A tryptophan just ahead of the two active-site cysteines was the most distinctive residue of the site on thioredoxin addressed here. The binder was a 116-residue nanobody (VHH), and each trial applied one or two substitutions to the best design so far, termed the reference. All structures and binding changes were computed predictions, not laboratory measurements.

Target sequence: MTKYIKDINDTSFDKDVLKSKLPVLVDFWAGWCVPCKTVSIILDEISKKYINKIKIVKINVDLNKIVPEKFNIRGIPTLILFKNGKNIAQKVGSLTKNELISFIDNNI

Starting nanobody sequence: QLQLVESGGGLVQAGGSLRLSCTASGSAHAMGWFRQGPGKEREFVAGIYVSSGAIYYVDSVKGRFTISRDNAKNTLYLQMNSLKSEDTAVYYCAAKTEKYMIFNYWGKGTRVTVSS

Structure prediction before any mutation:
């Protein structure tokens, strides 16, 4: 975990995601999920580019059950971009670095 | 419909060993073991990807548990050594049929009780 990406949980989701002034990119992941590790590496690589533009947070679906159920997470990795407390874009599955940058840039 | 049947649960003394089995009725992308202890949420224990053979363990069982699979019998195993009272749980075999899917097929579970 880099200093620019925060691990969150069910109890902090409202404050860290839904009430954030910045758009928030949420990475739903688990330790057993091989493609999740690829996405995590890419998020680390790009995180400095988005300082003060978006917040990037991660939530482990094995340790947290409420938020993943609320958003009907049936596949991982799942990236959801939140803006003003609303899910404005969602992607399931692995992404290349350029695809992830496009996903963010096209929706902020 | 993928069906999963667990066996091998029982009562065992702390420090002991137990081997769980799970037979699947069809193909899976990945198979694994989850467990639910008394008053706790179900948690991941170990998993294996069928084609690549990649294996993952939760930290609390590393070095004590070994997951394996017999492809010909379509059977998943969990060898549990150096068992602790904290390992007491109902153990569930689980499977997912697609690369990005969460585990969505579940067995009925087999009970493991570790006594001191």

Residues were numbered sequentially along each chain, without an antibody numbering scheme. In the starting model, which served as the first reference, binder residues F44, Y56, K96 and F103 gathered around the target tryptophan, W32. Binder Y49 hydrogen-bonded to the backbone of target W32 and V34 and rested against V34. In the nanobody's CDR3 loop, Y100 and I102 formed main-chain hydrogen bonds with target I76 and R74, respectively. Y100 also lay against target P35, G93 and S94, and I102 against target R74, G75 and I76.

## Trial 1: M101S

The predicted verdict on M101S was greatly improved binding. Methionine had only grazed target W32, R74 and G75, and serine did the same, so the contacts did not explain the gain. A small side chain may have fitted more easily between the two binder residues that paired with the target backbone. This variant became the reference.

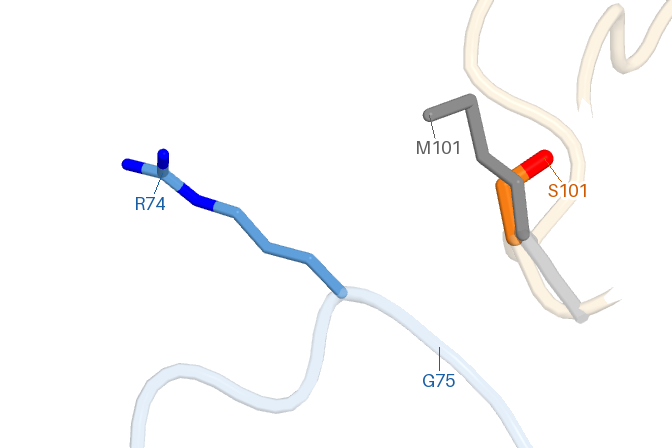
Close-up of M101S, with the old side chain in gray, the new one in orange and target R74 and G75 in blue. Throughout, dashed lines are the polar contacts of just the one model drawn; the text counts only contacts that most of the models share.

## Trial 2: H29Y+K96N

The H29Y+K96N variant was expected to show much weaker binding than the reference. Binder H29 had made no stable target contact, whereas K96 had lain against target W32; the variant could not be placed reliably on the target. Asparagine lacks the long aliphatic stem that lysine can lay across an indole ring, a plausible cause, although the two substitutions were not separated.

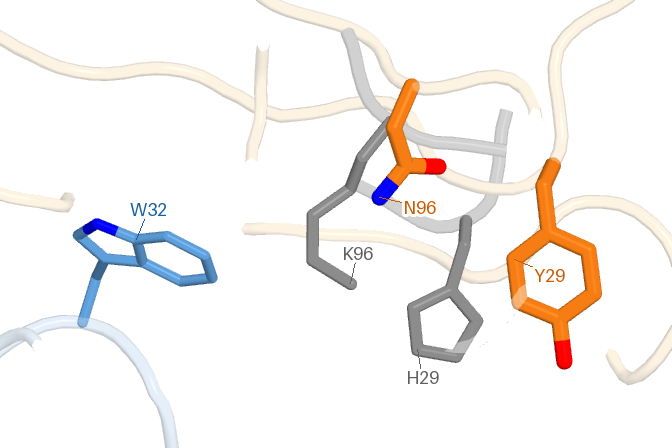
Close-up of H29Y+K96N with target W32.

## Trial 3: H29Y+I102L

Next to the reference, the H29Y+I102L variant was predicted to bind the target better. Binder position 29 still made no lasting contact. Like isoleucine, L102 formed the main-chain hydrogen bond with target R74 and touched R74 and I76, but it met W32 in place of G75. Leucine branches farther from the backbone, which may have helped it reach the tryptophan, though a contribution from Y29 could not be excluded. Both substitutions were carried forward.

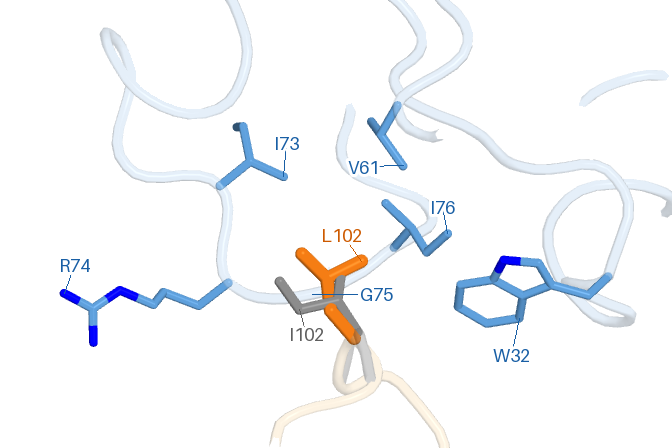
Close-up of I102L with target W32, V61 and I73 to I76.

## Trial 4: L102W

Introducing L102W gave a steep decline in predicted binding. Leucine had nestled among target W32, R74 and I76 while bonding to the R74 backbone, but with tryptophan no credible complex emerged. The rigid double ring was probably too large for this space, and leucine was kept.

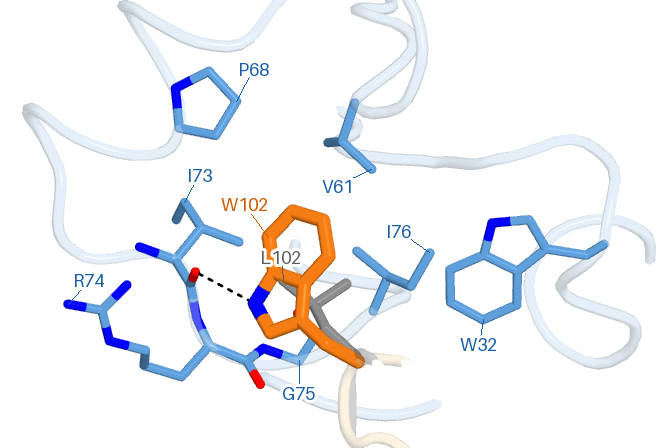
Close-up of L102W with target W32, V61, P68 and I73 to I76.

## Trial 5: Y49F+Y56Q

When the binder took on Y49F+Y56Q, its modelled engagement with the target was severely impaired. F49 still touched target V34 but, lacking a hydroxyl, lost the hydrogen bonds to the W32 and V34 backbone. Q56 gained a hydrogen bond to target K37 while giving up the tyrosine's contact with G31 and W32. The new polar link apparently could not repay these losses, whose separate costs remained unknown.

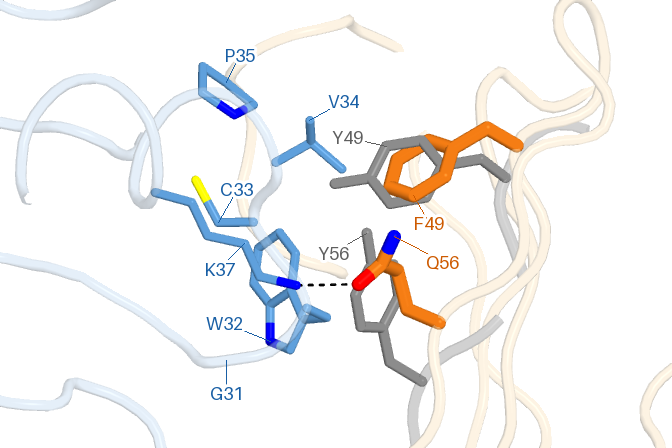
Close-up of Y49F+Y56Q with target G31 to P35 and K37.

## Trial 6: G47V+K99E

With G47V+K99E, interaction with the target was predicted to be disfavoured. V47 made a contact with target W32 that glycine had lacked, and neither residue at binder position 99 engaged the target steadily. Elsewhere, binder Y49 lost its hydrogen bond to the target V34 backbone, Y56 its contact with target W32, and L102 its main-chain bond with target R74. The added valine may have crowded the tryptophan and shifted the interface, but it was not tested alone.

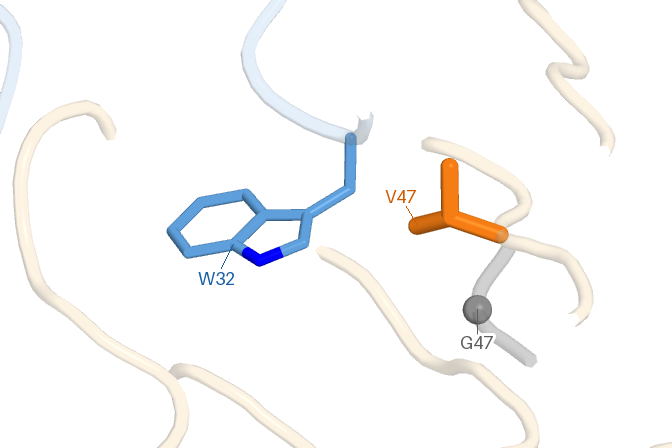
Close-up of G47V with target W32.

## Trial 7: Y100L+F103M

The computed verdict on Y100L+F103M was sharply reduced binding. L100 retained the main-chain bond with target I76 and the contact with G93, but lost the tyrosine's contact with P35 and its hydrogen bond to S94. M103 merely brushed target W32, against which phenylalanine had packed. Binder L102 also parted from W32, and binder R42 came near the like-charged target K65. Removing two aromatic rings seemed to have loosened both parts of the site.

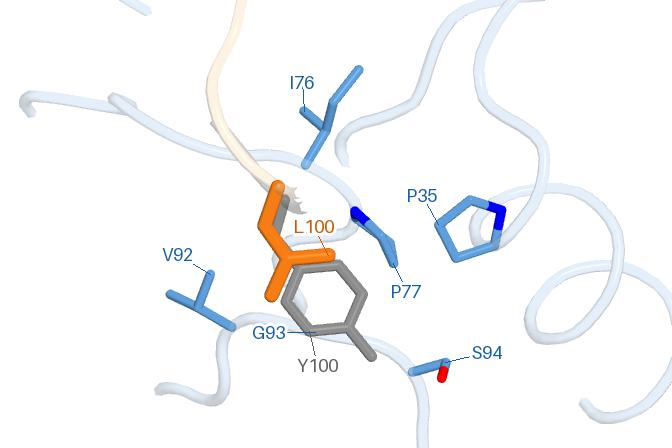
Close-up of Y100L with target P35, I76, P77 and V92 to S94.

## Trial 8: Y100S

The Y100S variant was predicted to show far weaker binding than the reference. Tyrosine had covered target P35 and G93 and hydrogen-bonded to I76 and S94, whereas the serine variant had no dependable binding mode. Serine offers the same backbone and also carries a hydroxyl, so the ring was presumably needed, both as a packing surface and to extend the hydroxyl toward the target.

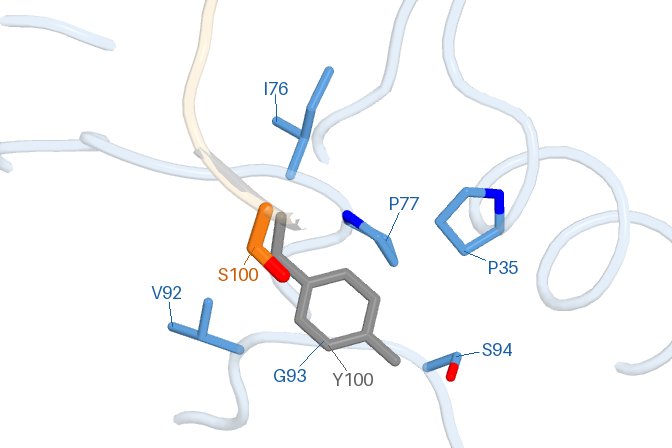
Close-up of Y100S with target P35, I76, P77 and V92 to S94.

## Trial 9: S101F+L102I

Compared with the reference, the S101F+L102I variant was modelled as binding far worse. S101 had only skimmed the target and L102 had contacted target W32, R74 and I76; the new residues could not be located with confidence. Because earlier references had accommodated I102, suspicion fell mainly on the bulky F101, though this pair could not establish that.

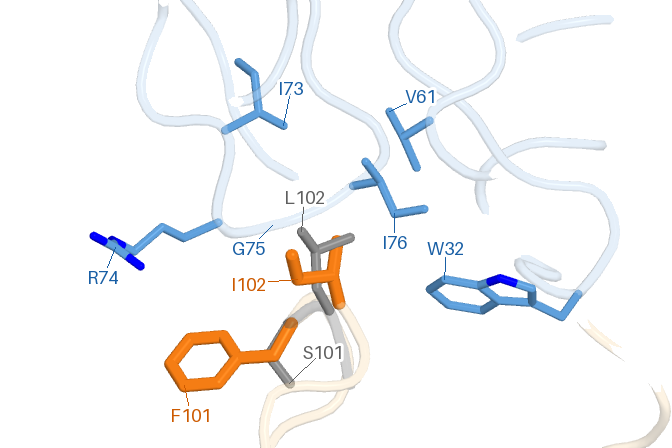
Close-up of S101F+L102I with target W32, V61 and I73 to I76.

## Trial 10: Y56N

Introducing Y56N brought a decline in computed binding. Tyrosine had rested on target G31 and W32. Asparagine lost G31, still touched W32, and added hydrogen bonds to the W32 backbone and to target K37. A broad aromatic face therefore appeared to be worth more here than extra hydrogen bonds, which often yield little where they compete with water.

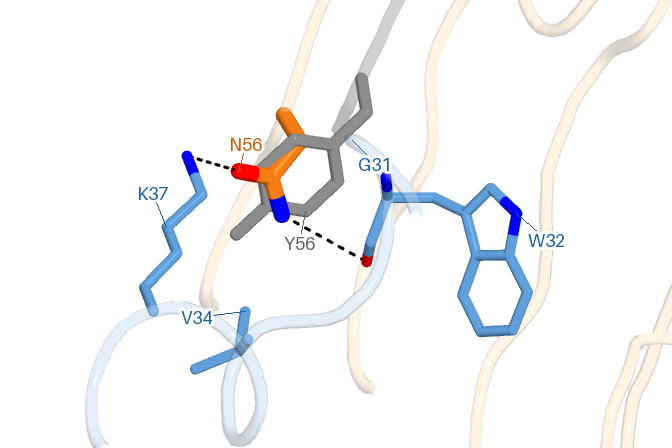
Close-up of Y56N with target G31, W32, V34 and K37.

## Trial 11: K96F+K99E

Once the binder took on K96F+K99E, its predicted engagement with the target was enhanced. F96 lay against target W32 as lysine had, and binder position 99 remained without a persistent contact. A phenyl ring plausibly suited the indole better than a flexible, charged chain did. The charge reversal at 99 might also have acted at a distance, so neither substitution could be credited alone. Both entered the reference.

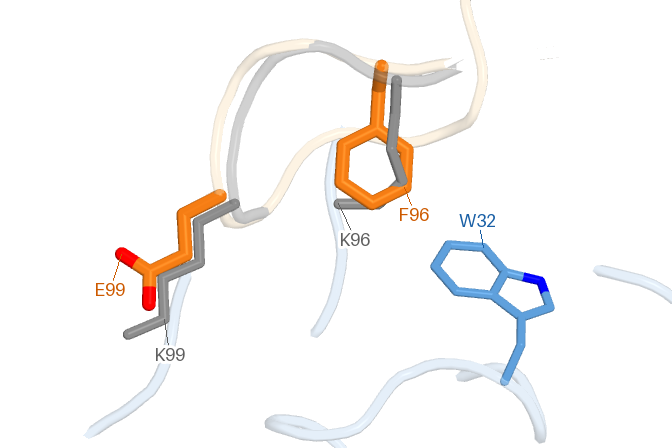
Close-up of K96F+K99E with target W32.

## Trial 12: Y100H

In the Y100H variant, interaction with the target was computed to be disfavoured. Histidine preserved the main-chain bond with target I76 and the contacts with P35 and G93, but neither touched nor hydrogen-bonded to S94. The setback was milder than with serine, suggesting that a smaller ring did part of the job while lacking the reach of tyrosine.

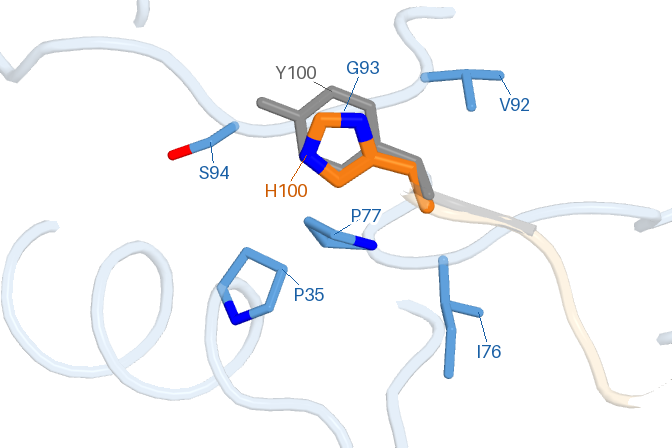
Close-up of Y100H with target P35, I76, P77 and V92 to S94.

## Trial 13: Y49F+F96N

For Y49F+F96N, the predicted verdict was greatly reduced binding. Y49 had contacted target W32 and V34 and bonded to their backbone, and F96 had flanked W32; the variant found no well-defined position on the target. Each substitution had already appeared in an unfavourable pair. Loss of either the hydroxyl or the nonpolar surface beside the tryptophan could have been responsible, as could both.

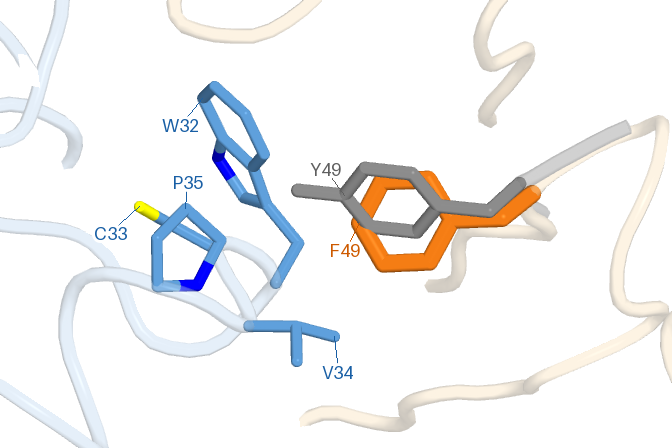
Close-up of Y49F with target W32, C33, V34 and P35.

## Trial 14: F96K+S101T

The F96K+S101T variant was expected to bind more weakly than the reference. Lysine took over the phenylalanine's contact with target W32, and threonine, like serine, only grazed target W32, R74 and G75, so the contacts offered no explanation. The result was compatible with a preference for a ring at binder position 96, for a very small residue at 101, or for both.

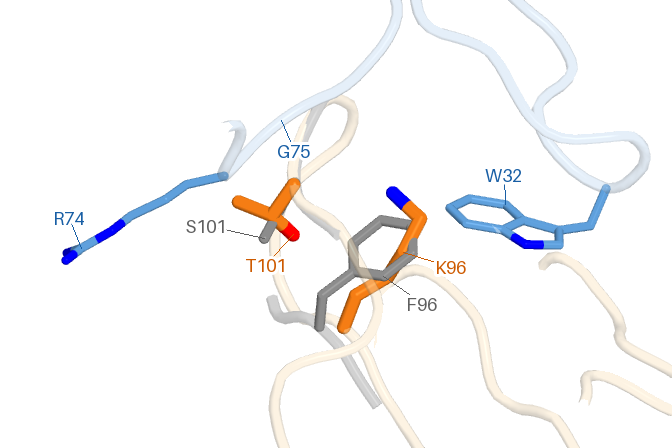
Close-up of F96K+S101T with target W32, R74 and G75.

## Trial 15: Y100L+L102G

Set beside the reference, the Y100L+L102G variant was predicted to bind much worse. Y100 had spanned target P35, G93 and S94, L102 had touched target W32 and I73 to I76, and both had paired with the target backbone. No trustworthy arrangement was obtained after their replacement. Glycine removes the side chain and frees the main chain, which probably compounded the loss of the tyrosine ring.

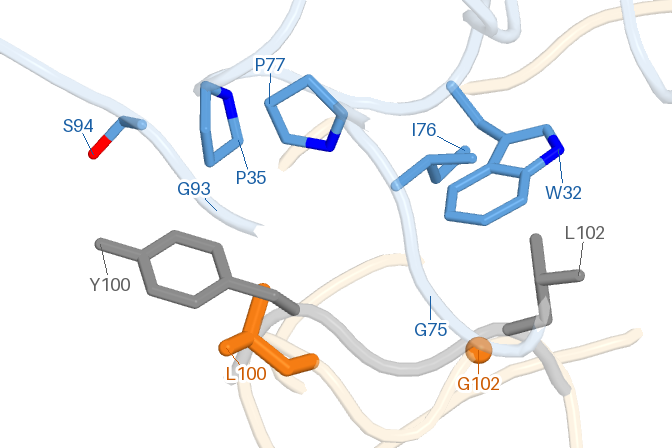
Close-up of Y100L+L102G with target W32, P35, G75 to P77, G93 and S94.

## Trial 16: S101M+F103D

Introducing S101M+F103D produced a large drop in modelled binding. S101 had made only glancing contact and F103 had pressed against target W32, but the variant's placement was too uncertain to assign contacts. Restoring methionine reversed the favourable substitution of trial 1, while aspartate put a charge where a ring had met the indole. Both were likely to have contributed.

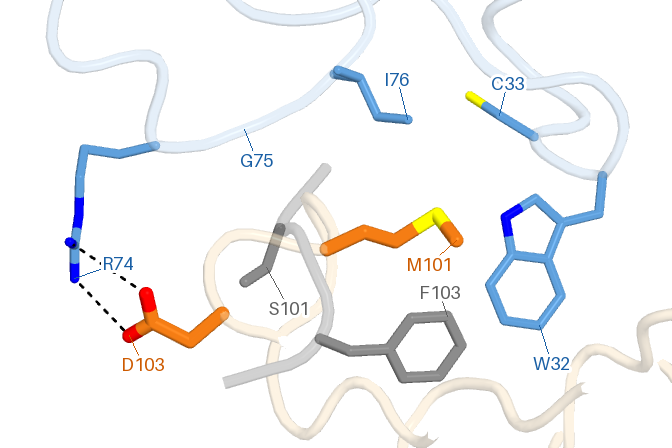
Close-up of S101M+F103D with target W32, C33 and R74 to I76.

## Trial 17: F103W

When the binder acquired F103W, its engagement with the target was predicted to be impaired. Both side chains packed against target W32, so the contacts did not account for the difference. With several binder residues already surrounding that tryptophan, the larger ring may have fitted less well than phenylalanine.

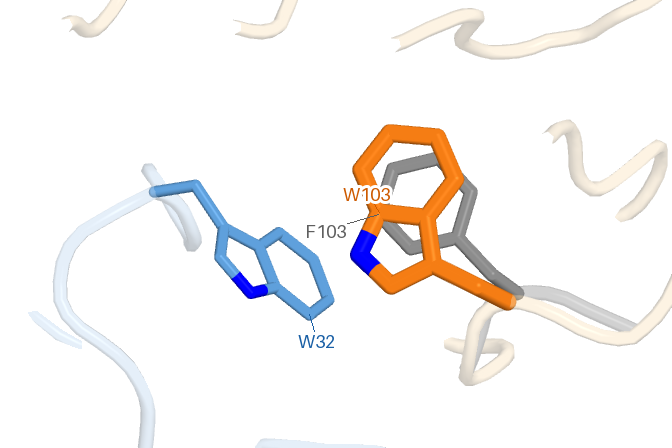
Close-up of F103W with target W32.

## Trial 18: L102F+F103D

With L102F+F103D, the computed interaction with the target was strongly disfavoured. L102 had bridged target W32 and the I73 to I76 segment, and F103 had adjoined W32; no convincing complex was modelled for the variant. The outcome echoed those with tryptophan at binder position 102 and with the earlier pair containing D103, pointing to excess bulk, a misplaced charge or both. The reference was retained.

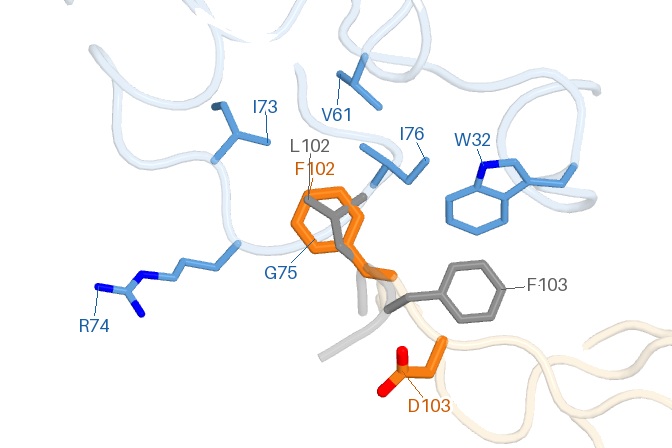
Close-up of L102F+F103D with target W32, V61 and I73 to I76.

## Final design and target preferences

The best design was that of trial 11, which carried H29Y+K96F+K99E+M101S+I102L relative to the start. It was predicted to bind far better than the starting nanobody, and its interface was modelled with confidence.

Final nanobody sequence: QLQLVESGGGLVQAGGSLRLSCTASGSAYAMGWFRQGPGKEREFVAGIYVSSGAIYYVDSVKGRFTISRDNAKNTLYLQMNSLKSEDTAVYYCAAFTEEYSLFNYWGKGTRVTVSS

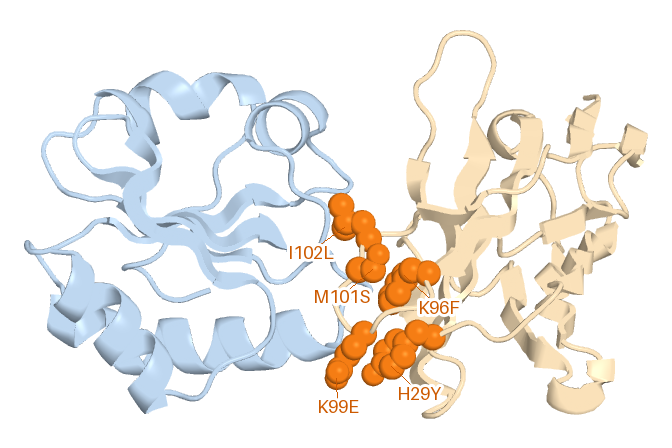
The whole final complex, with the target in pale blue, the binder in pale orange and side chains that differ from the start as orange spheres.

The predictions favoured a binder that enclosed target W32 in aromatic and nonpolar side chains, here F44, Y49, Y56, F96, L102 and F103. Tyrosine was preferred to asparagine at binder position 56, and phenylalanine to tryptophan at 103. Support for F96, and for the Y49 hydroxyl that bonded to the target backbone, came only from paired substitutions, and F44 was never varied.

They also favoured a CDR3 whose main chain paired with target I76 and R74. This called for tyrosine at binder position 100, to cover target P35 and G93 and reach S94, followed by a small residue such as serine at 101 and a medium-sized aliphatic one such as leucine at 102. Binder Y29 and E99 made no steady contact, and their individual value was unresolved.

On these predictions, the changes to avoid were replacing Y100, placing bulky side chains at 101 or aromatic ones at 102, and putting short polar or acidic residues against target W32. Filling the space at binder G47 was also suspect. Added contacts or hydrogen bonds did not improve predicted binding when they came at the cost of aromatic packing or the existing bonds to the target backbone.